# Mutations in a nanobody designed against a bacterial nucleotidase

The target is a bacterial nucleotidase: MRLGIDIGKVIINGPAHPEGGDTAFFTGDTARMLRTPAMPGSFEAIARLVALFDGRVWLVSKCGERVRRRTVEWLGHHDFAGRTGIPPDRVRFCRRRPDKAIHCAELGLTHFVDDTLEVHEALRGLVPHLYLFGPQAAVPAWTRHTPVWTDVEEAVTATFAGTPAGRDR

The starting nanobody, numbered sequentially along its chain: EVQLVESGGGLVQPGGSLTLSCAASGFTFSTYAMAWYRQAPGKKRELVAAISNIGRPAYMDSVKGRFTISRDNAKNSVYLQMNSLRAEDTAVYYCARLGNPRDPRRSWGQGTLVTVSS

The predicted pose of the binder on its target:
């Protein structure tokens, strides 16, 4: 079992920034960007999922170079690696949302959490377990809606109850 | 038992073309994503292309625009059309079955050798 997690609006809660929402993360100065809050309960939930997956957890994010640098800096500032157990070399970036599909396949991901339906469409039939995170206007029948991190943990944990003895490393 | 049998490998000149085939058996082919991997001498096995169970392809940047992955669910087969071949495409190519919700494990074929040489 190998888990992938989106960063934007799944871990980094740009819209909740008290000093201008997403604008503060994308265009604010470094200090203001670093004050961007985490998604509620995300670090704790991810730490428990790292234990469940025997450390086989990756972050997969779509962004340009400027946002990539900010994302790396934000994760470092909040000690994401120390608090969750996901080391920096398990963070993957790509330029377009459909390009997440090749990273998921390359990493052999079995589970993926992302707030964007376009990503779910690209992963459909490629990644066994998909979790559509956060508030959604419409939820396709072929996806599993997980609005908050407690929903993600419950849904992911349920897939281990039926797992054959020959699990991946 | 899952079986994946690759064929179509061989020696080809740079700029040439080759089609790899993979015949699958022992599982419900239409419910699994499939992929091609390759392993060059002295390198790790790497993904080349993947195709979802609904036929949506994805490619590594090194082969995008030159290689085409496809599947035929009626024949339980997956294909790799390789065009504009380069010396760096020389490798053993492996067919793989990716996981699905009922069985998340990957399965591998034996490989077929592709040599691109003048």
């Amino acid at each position: 079992m190998r888990l992938g997690i989106d960063i934007g609006k799944v871990i980094i809660n740009g819209p909740a920034h008290p000093e201008g929402g997403d604008t503060a993360f994308f265009t604010g100065d470094t200090a203001r960007m670093l004050r961007t809050p985490a998604m509620p309960g995300s670090f704790e939930a991810i730490a428990r999922l790292v234990a469940l997956f025997d450390g086989r957890v990756w972050l997969v994010s779509k962004c340009g170079e400027r946002v990539r640098r900010r994302t790396v800096e934000w994760l470092g500032h909040h000690d994401f690696a120390g608090r969750t157990g996901i080391p920096p070399d398990r963070v993957r970036f790509c330029r377009r949302r459909p390009d997440k599909a090749i990273h998921c396949a390359e990493l052999g991901l079995t589970h993926f959490v992302d707030d964007t339906l376009e990503v779910h469409e690209a992963l459909r039939g490629l990644v066994p377990h998909l979790y559509l995170f956060g508030p959604q206007a419409a939820v396709p029948a072929w996806t599993r809606h997980t609005p908050v991190w407690t929903d993600v943990e419950e849904a992911v944990t349920a897939t281990f109850a039926g797992t054959p003895a020959g699990r991946d490393r | 038992e899952v079986q994946l049998v690759e064929s179509g490998g061989g020696l080809v000149q740079p700029g040439g073309s080759l089609t790899l085939s993979c015949a699958a058996s022992g599982f419900t082919f239409s419910t699994y994503a499939m992929a091609w991997y390759r392993q060059a001498p002295g390198k790790k096995r790497e993904l080349v292309a993947a195709i979802s169970n609904i036929g949506r392809p994805a490619y590594m940047d090194s082969v995008k625009g030159r290689f085409t992955i496809s599947r035929d669910n009626a024949k339980n087969s997956v294909y790799l059309q390789m065009n504009s071949l380069r010396a760096e495409d020389t490798a053993v190519y492996y067919c793989a079955r990716l996981g699905n919700p009922r069985d998340p494990r990957r399965s591998w074929g034996q490989g077929t050798l592709v040599t691109v040489s003048s």

All structures and effects on binding described here are computed predictions, not measurements.

## Ser52Leu

Is the Ser52Leu variant predicted to be better than, worse than or tied with the starting design?

Far worse. In the binder's CDR2 loop, Ser52 rests against the target's Gly125 and Leu126. With leucine, the nanobody cannot be placed reliably on the target, which suggests there is little room here. The starting design remains the parent sequence, the best so far and the basis for the next trial.

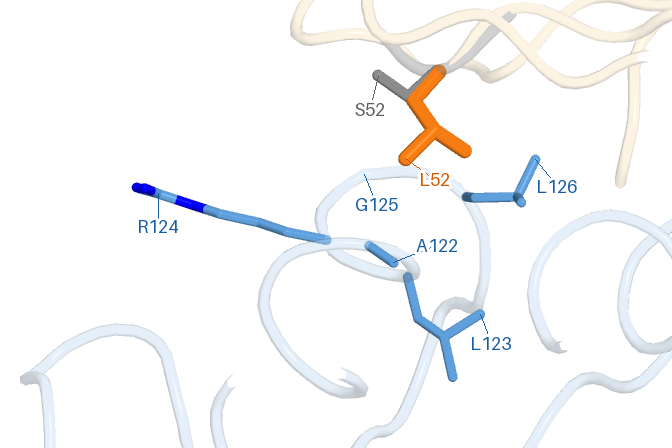
Ser52Leu overlaid on the earlier design's pose, with the old side chain gray, the new one orange and target residues Ala122 to Leu126 blue. These views use one predicted model apiece and draw its polar contacts as dashes; the discussion ignores those that don't recur across predictions.

## Gly99Leu

If you try Gly99Leu in the binder, what do you expect for binding?

Essentially no predicted change. Gly99, in CDR3, only grazes the target's Pro128, and leucine finds no lasting contact. The added hydrophobic bulk seems to go unused, and the parent sequence keeps glycine.

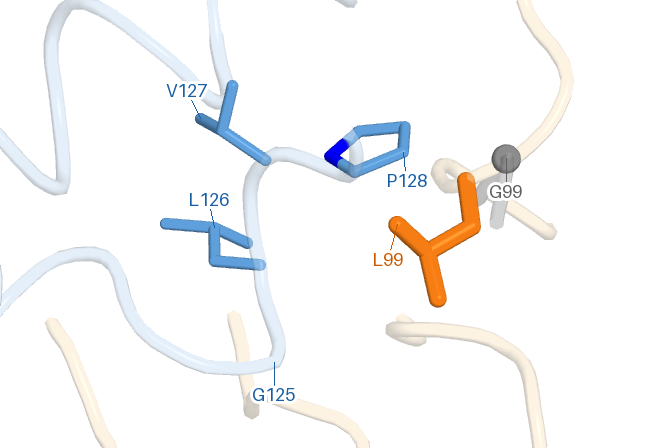
Gly99Leu beside target residues Gly125 to Pro128.

## Gly99Pro

Does Gly99Pro weaken or strengthen the binder's modelled grip?

It is predicted to strengthen it. Where glycine only brushes the target's Pro128, proline settles against the target's Thr110. Since leucine brings no gain here, the benefit may come from proline's compact ring and the restraint it puts on the backbone. Gly99Pro joins the parent sequence.

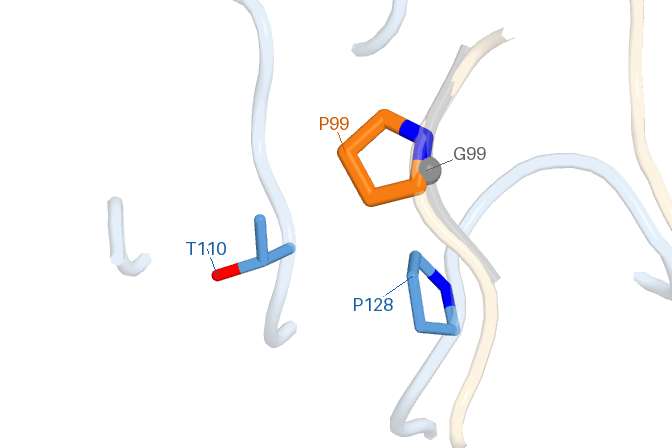
Gly99Pro with target residues Thr110 and Pro128.

## Ser52Arg

Is there any binding benefit from Ser52Arg?

None: it is a large predicted liability. Serine's fit against the target's Gly125 and Leu126 gives way to a complex with no dependable arrangement. Arginine and leucine differ in chemistry but are both much larger than serine, so crowding is a plausible shared cause. Serine stays.

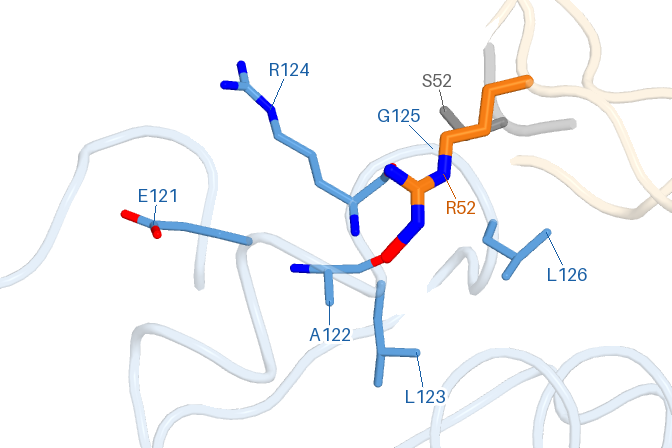
Ser52Arg alongside target residues Glu121 to Leu126.

## Tyr59Phe

How would you tag Tyr59Phe against the parent sequence: better, worse or a tie?

Worse, by prediction, so it is set aside. The mutation removes a hydroxyl group from CDR2, and either ring only skims the target's Ile102. Elsewhere, the binder's Tyr37 gains a hydrogen bond to the backbone of target Ala105, while binder Leu98 and Pro99 meet target Ala105 and Gly108, respectively. These gains do not explain the decline.

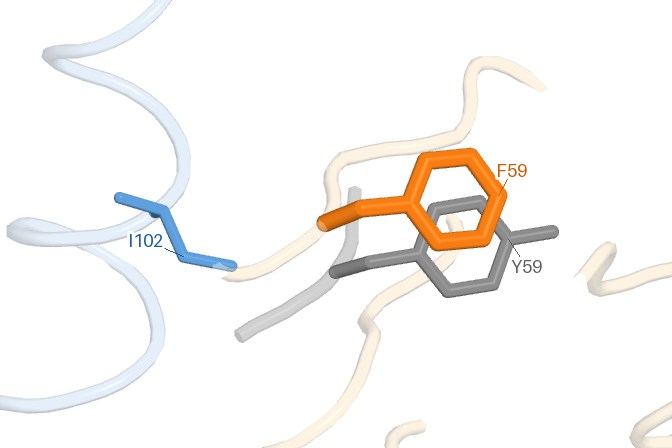
Tyr59Phe next to target residue Ile102.

## Leu98Val

What outcome for binding would you anticipate from Leu98Val?

A predicted decline. Leu98 in CDR3 just reaches the target's Leu126, whereas the shorter valine holds no consistent contact. The binder's Pro101 gains contact with target Thr110, but its Asp61 comes near the similarly negative target Asp99. Lost reach and charge repulsion may both contribute. Leucine is retained.

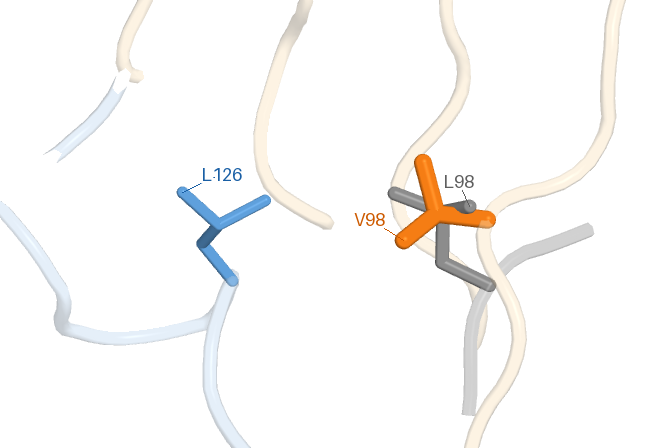
Leu98Val with target residue Leu126.

## Ile54Ala

Would Ile54Ala loosen or tighten the predicted hold on the target?

It loosens the modelled hold greatly. Ile54 in CDR2 lies against the target's Arg124, and with alanine the nanobody's position becomes uncertain. Arginine has a hydrocarbon stretch below its charged tip, which isoleucine probably covers better than a methyl group can. The parent sequence is unchanged.

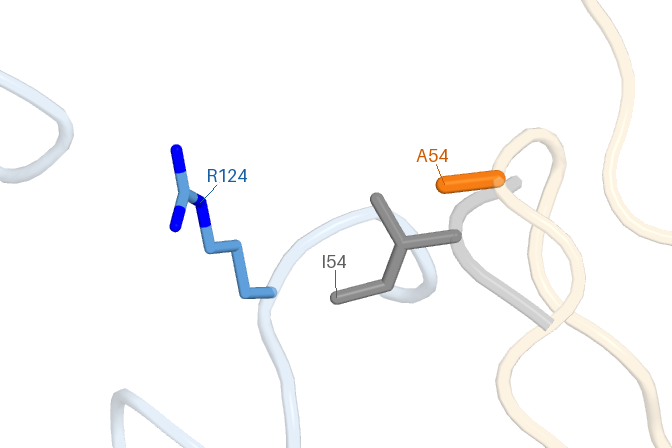
Ile54Ala beside target residue Arg124.

## Arg102Asn

Does binding gain anything from Arg102Asn?

Yes, there is a predicted benefit. Neither arginine nor asparagine at this CDR3 position stays in contact with the target, so the contacts offer no explanation. Removing a positive charge might act indirectly, for instance on the loop's shape. Arg102Asn is carried forward with Gly99Pro.

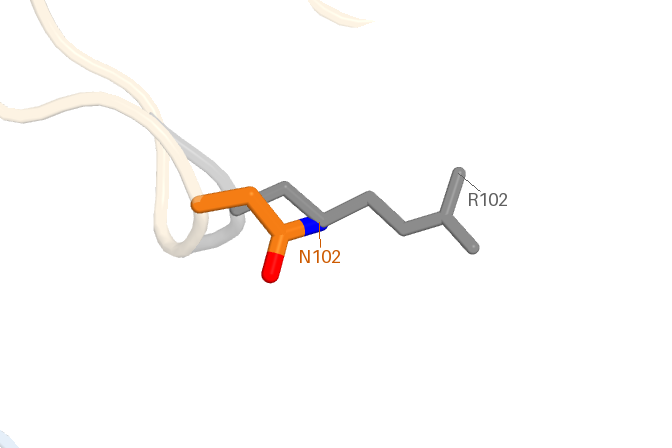
Arg102Asn, with no target residue near enough to be drawn.

## Asn100Val

Better, worse or tied: where does the prediction put Asn100Val?

Far worse. Both side chains at this CDR3 position make only glancing contact with the target's Pro128, and the binder's Pro101 even gains contact with target His129. This does not account for so large a drop, though the branched valine may disfavor a backbone shape that asparagine allows. Asparagine stays.

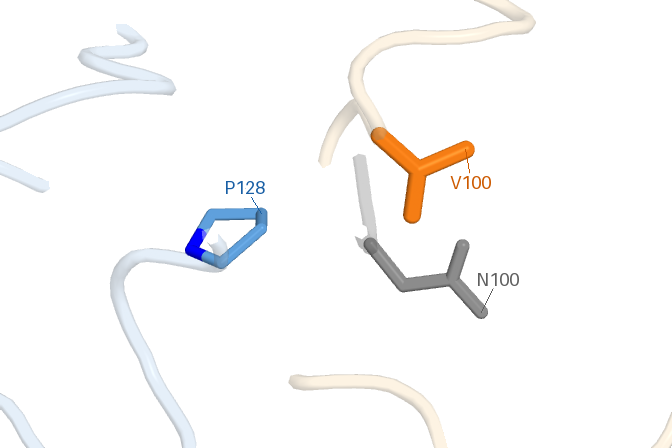
Asn100Val near target residue Pro128.

## Ala33Gln

If the binder carries Ala33Gln, what should happen to binding?

A steep decline is predicted. Ala33 in CDR1 sits against the target's Leu126, and the glutamine variant finds no convincing placement. A small nonpolar group suits a leucine neighbor, while glutamine is probably too long or too polar for the spot. The mutation is dropped.

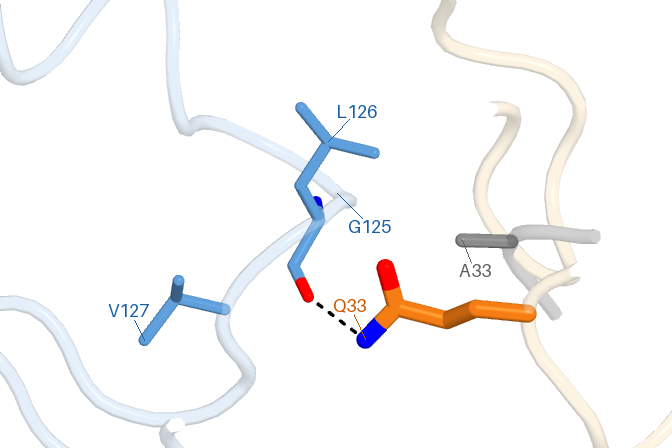
Ala33Gln with target residues Gly125, Leu126 and Val127.

## Pro101Gly

Is the grip expected to be weaker or stronger with Pro101Gly?

Weaker, as modelled. Pro101 in CDR3 leans on the target's Pro128, while glycine merely brushes that residue and the neighboring His129. Without a side chain, this position likely offers the target too little surface and may leave the loop more mobile. The parent sequence keeps proline.

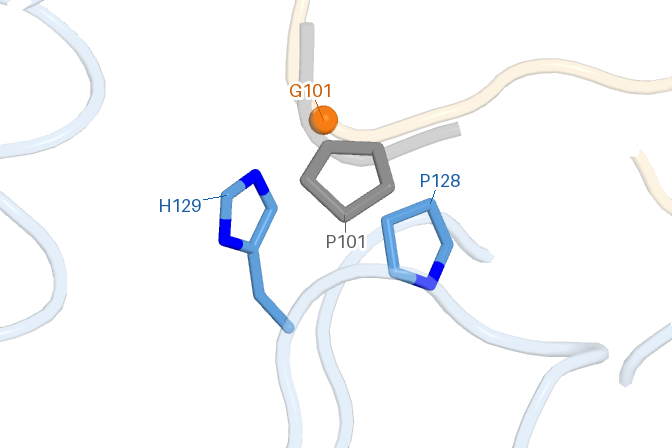
Pro101Gly beside target residues Pro128 and His129.

## Ser52Val

Does Ser52Val offer any advantage in binding?

No, it is predicted to be a severe handicap and is not kept. Serine nestles against the target's Gly125 and Leu126, but valine leaves the binding arrangement unresolved, as leucine and arginine do. Even modest extra bulk may be too much, although all these replacements also remove serine's hydroxyl.

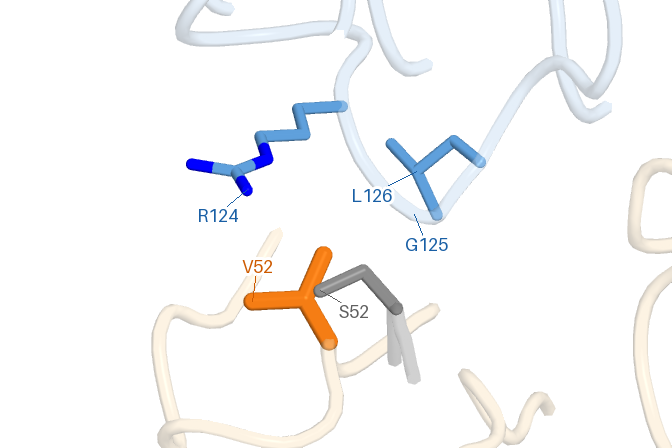
Ser52Val with target residues Arg124, Gly125 and Leu126.

## Pro101Arg

Which tag fits the Pro101Arg variant: better, worse or tie?

Better, according to the prediction. Proline simply rests on the target's Pro128, whereas arginine hydrogen-bonds to that residue's backbone and to target His129, and also lies along the histidine. Its long side chain, tipped with hydrogen-bond donors, appears well suited to this target loop.

The interface also shifts elsewhere. Binder Tyr37 gains a hydrogen bond to the backbone of target Ala105, and binder Leu98 meets the same alanine. Meanwhile, binder Asp61 approaches the like-charged target Asp99, binder Ala58 and Met60 leave target Ile102, and Met60 also leaves target Glu106. Pro101Arg enters the parent sequence.

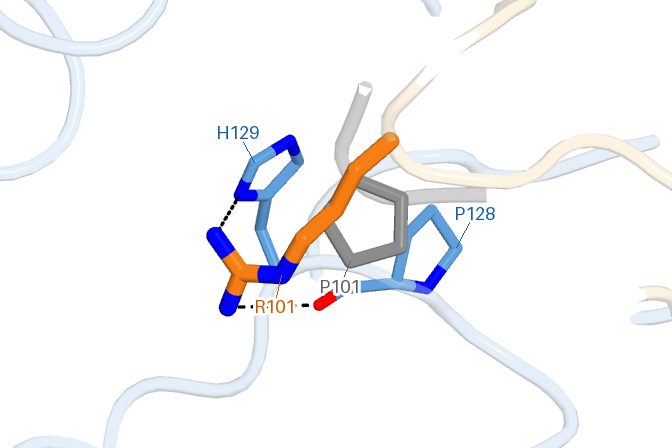
Pro101Arg with target residues Pro128 and His129.

## Pro99Ser

What would you expect Pro99Ser to do to binding?

Predicted binding declines. Pro99 now fits against the target's Gly108 and Thr110, while serine only grazes target Thr110, Leu126 and Pro128. Binder Leu98 loses target Ala105, and binder Arg106 loses both its hydrogen bond to the backbone of target Glu106 and its contact with target Gly108.

Binder Ala58 and Met60 regain target Ile102, and binder Arg101 presses against target Pro128, apparently without making up the loss. The proline ring may help position the rest of CDR3, and it stays.

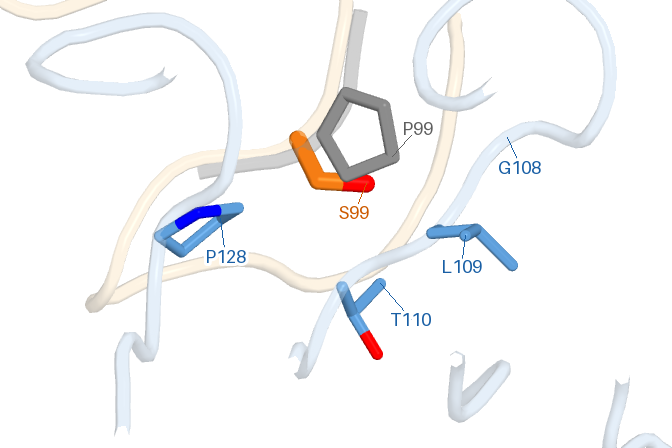
Pro99Ser with target residues Gly108, Leu109, Thr110 and Pro128.

## Ala50Phe

Does Ala50Phe strengthen or weaken the computed grip?

It is predicted to weaken it. Ala50 in CDR2 lightly contacts the target's Ala105 and Leu126, and phenylalanine engages both, along with target Ala101 and Ile102. However, binder Ser52 loses target Leu126, binder Arg56 loses target Ala122, and the salt bridge from binder Lys64 to target Asp99 breaks. The ring seems to act as a wedge, making its own contacts at the expense of others. Alanine is retained.

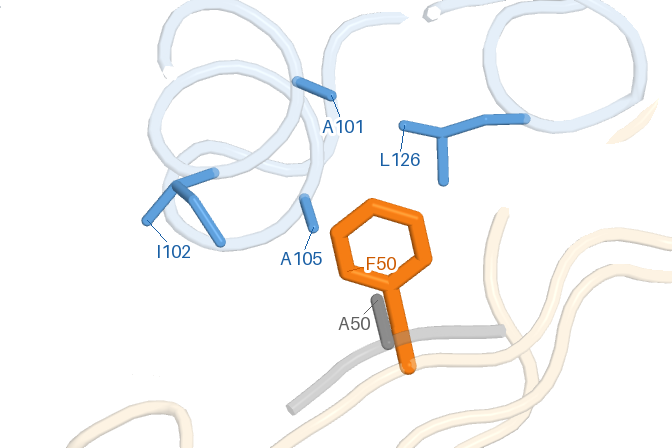
Ala50Phe among target residues Ala101, Ile102, Ala105 and Leu126.

## Arg101Asn

Is any binding benefit expected from Arg101Asn?

None: the predicted cost is large. Asparagine still hydrogen-bonds to the target's His129, but no longer lies along it or bonds to the backbone of target Pro128. The shifts elsewhere that accompany Pro101Arg also reverse. Polarity alone seems insufficient without arginine's reach, and the parent sequence keeps Arg101.

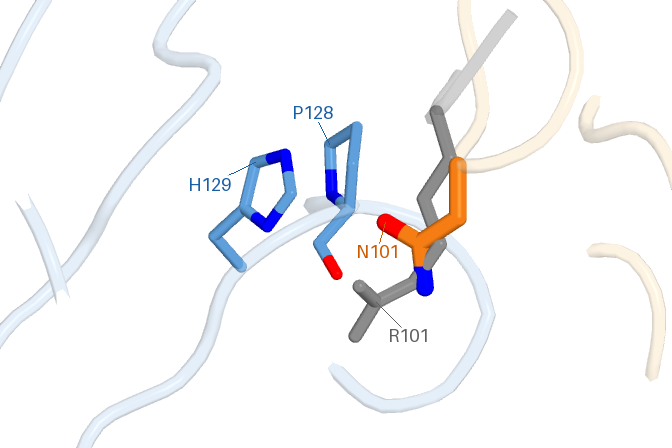
Arg101Asn beside target residues Pro128 and His129.

## Gly99Pro, Pro101Arg and Arg102Asn together

The best design in the series carries these three CDR3 mutations. It ranks far above the starting design, and its interface is predicted with confidence.

Its sequence is: EVQLVESGGGLVQPGGSLTLSCAASGFTFSTYAMAWYRQAPGKKRELVAAISNIGRPAYMDSVKGRFTISRDNAKNSVYLQMNSLRAEDTAVYYCARLPNRNDPRRSWGQGTLVTVSS

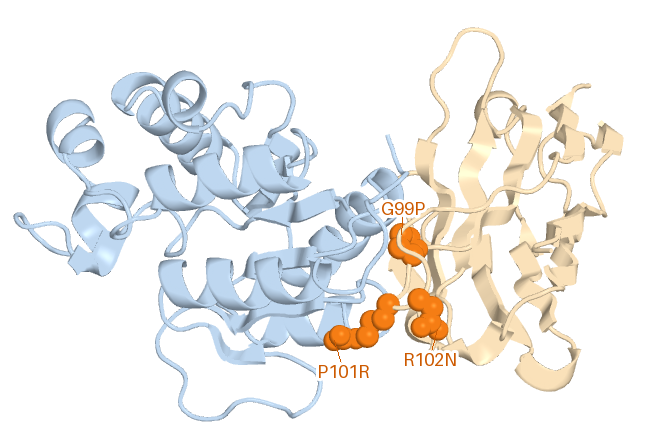
The whole final complex, with the target pale blue, the binder pale orange and the side chains that differ from the start as orange spheres.

## What this target wants from a binder

Around the target's loop from Arg124 to Leu126, the predictions favor a close fit: small Ala33 and Ser52 on the binder, with the larger, hydrophobic Ile54 and a backbone hydrogen bond from binder Asn53 to target Gly125. In the modelled framework, Tyr37 and Leu47 meet the target helix around Ala105 and Lys64 pairs with target Asp99, though no trial tests these framework positions.

In CDR3, the predictions favor a rigid Pro99 against target Gly108 and Thr110, and a long, hydrogen-bonding Arg101 that reaches target Pro128 and His129. They also prefer the binder's Tyr59, Leu98, Asn100 and Asn102 to the alternatives tried, even where direct contact is faint or absent.

They argue against enlarging binder positions 33, 50 or 52, trimming Ile54 or Arg101, and exchanging Pro99 for a more flexible residue.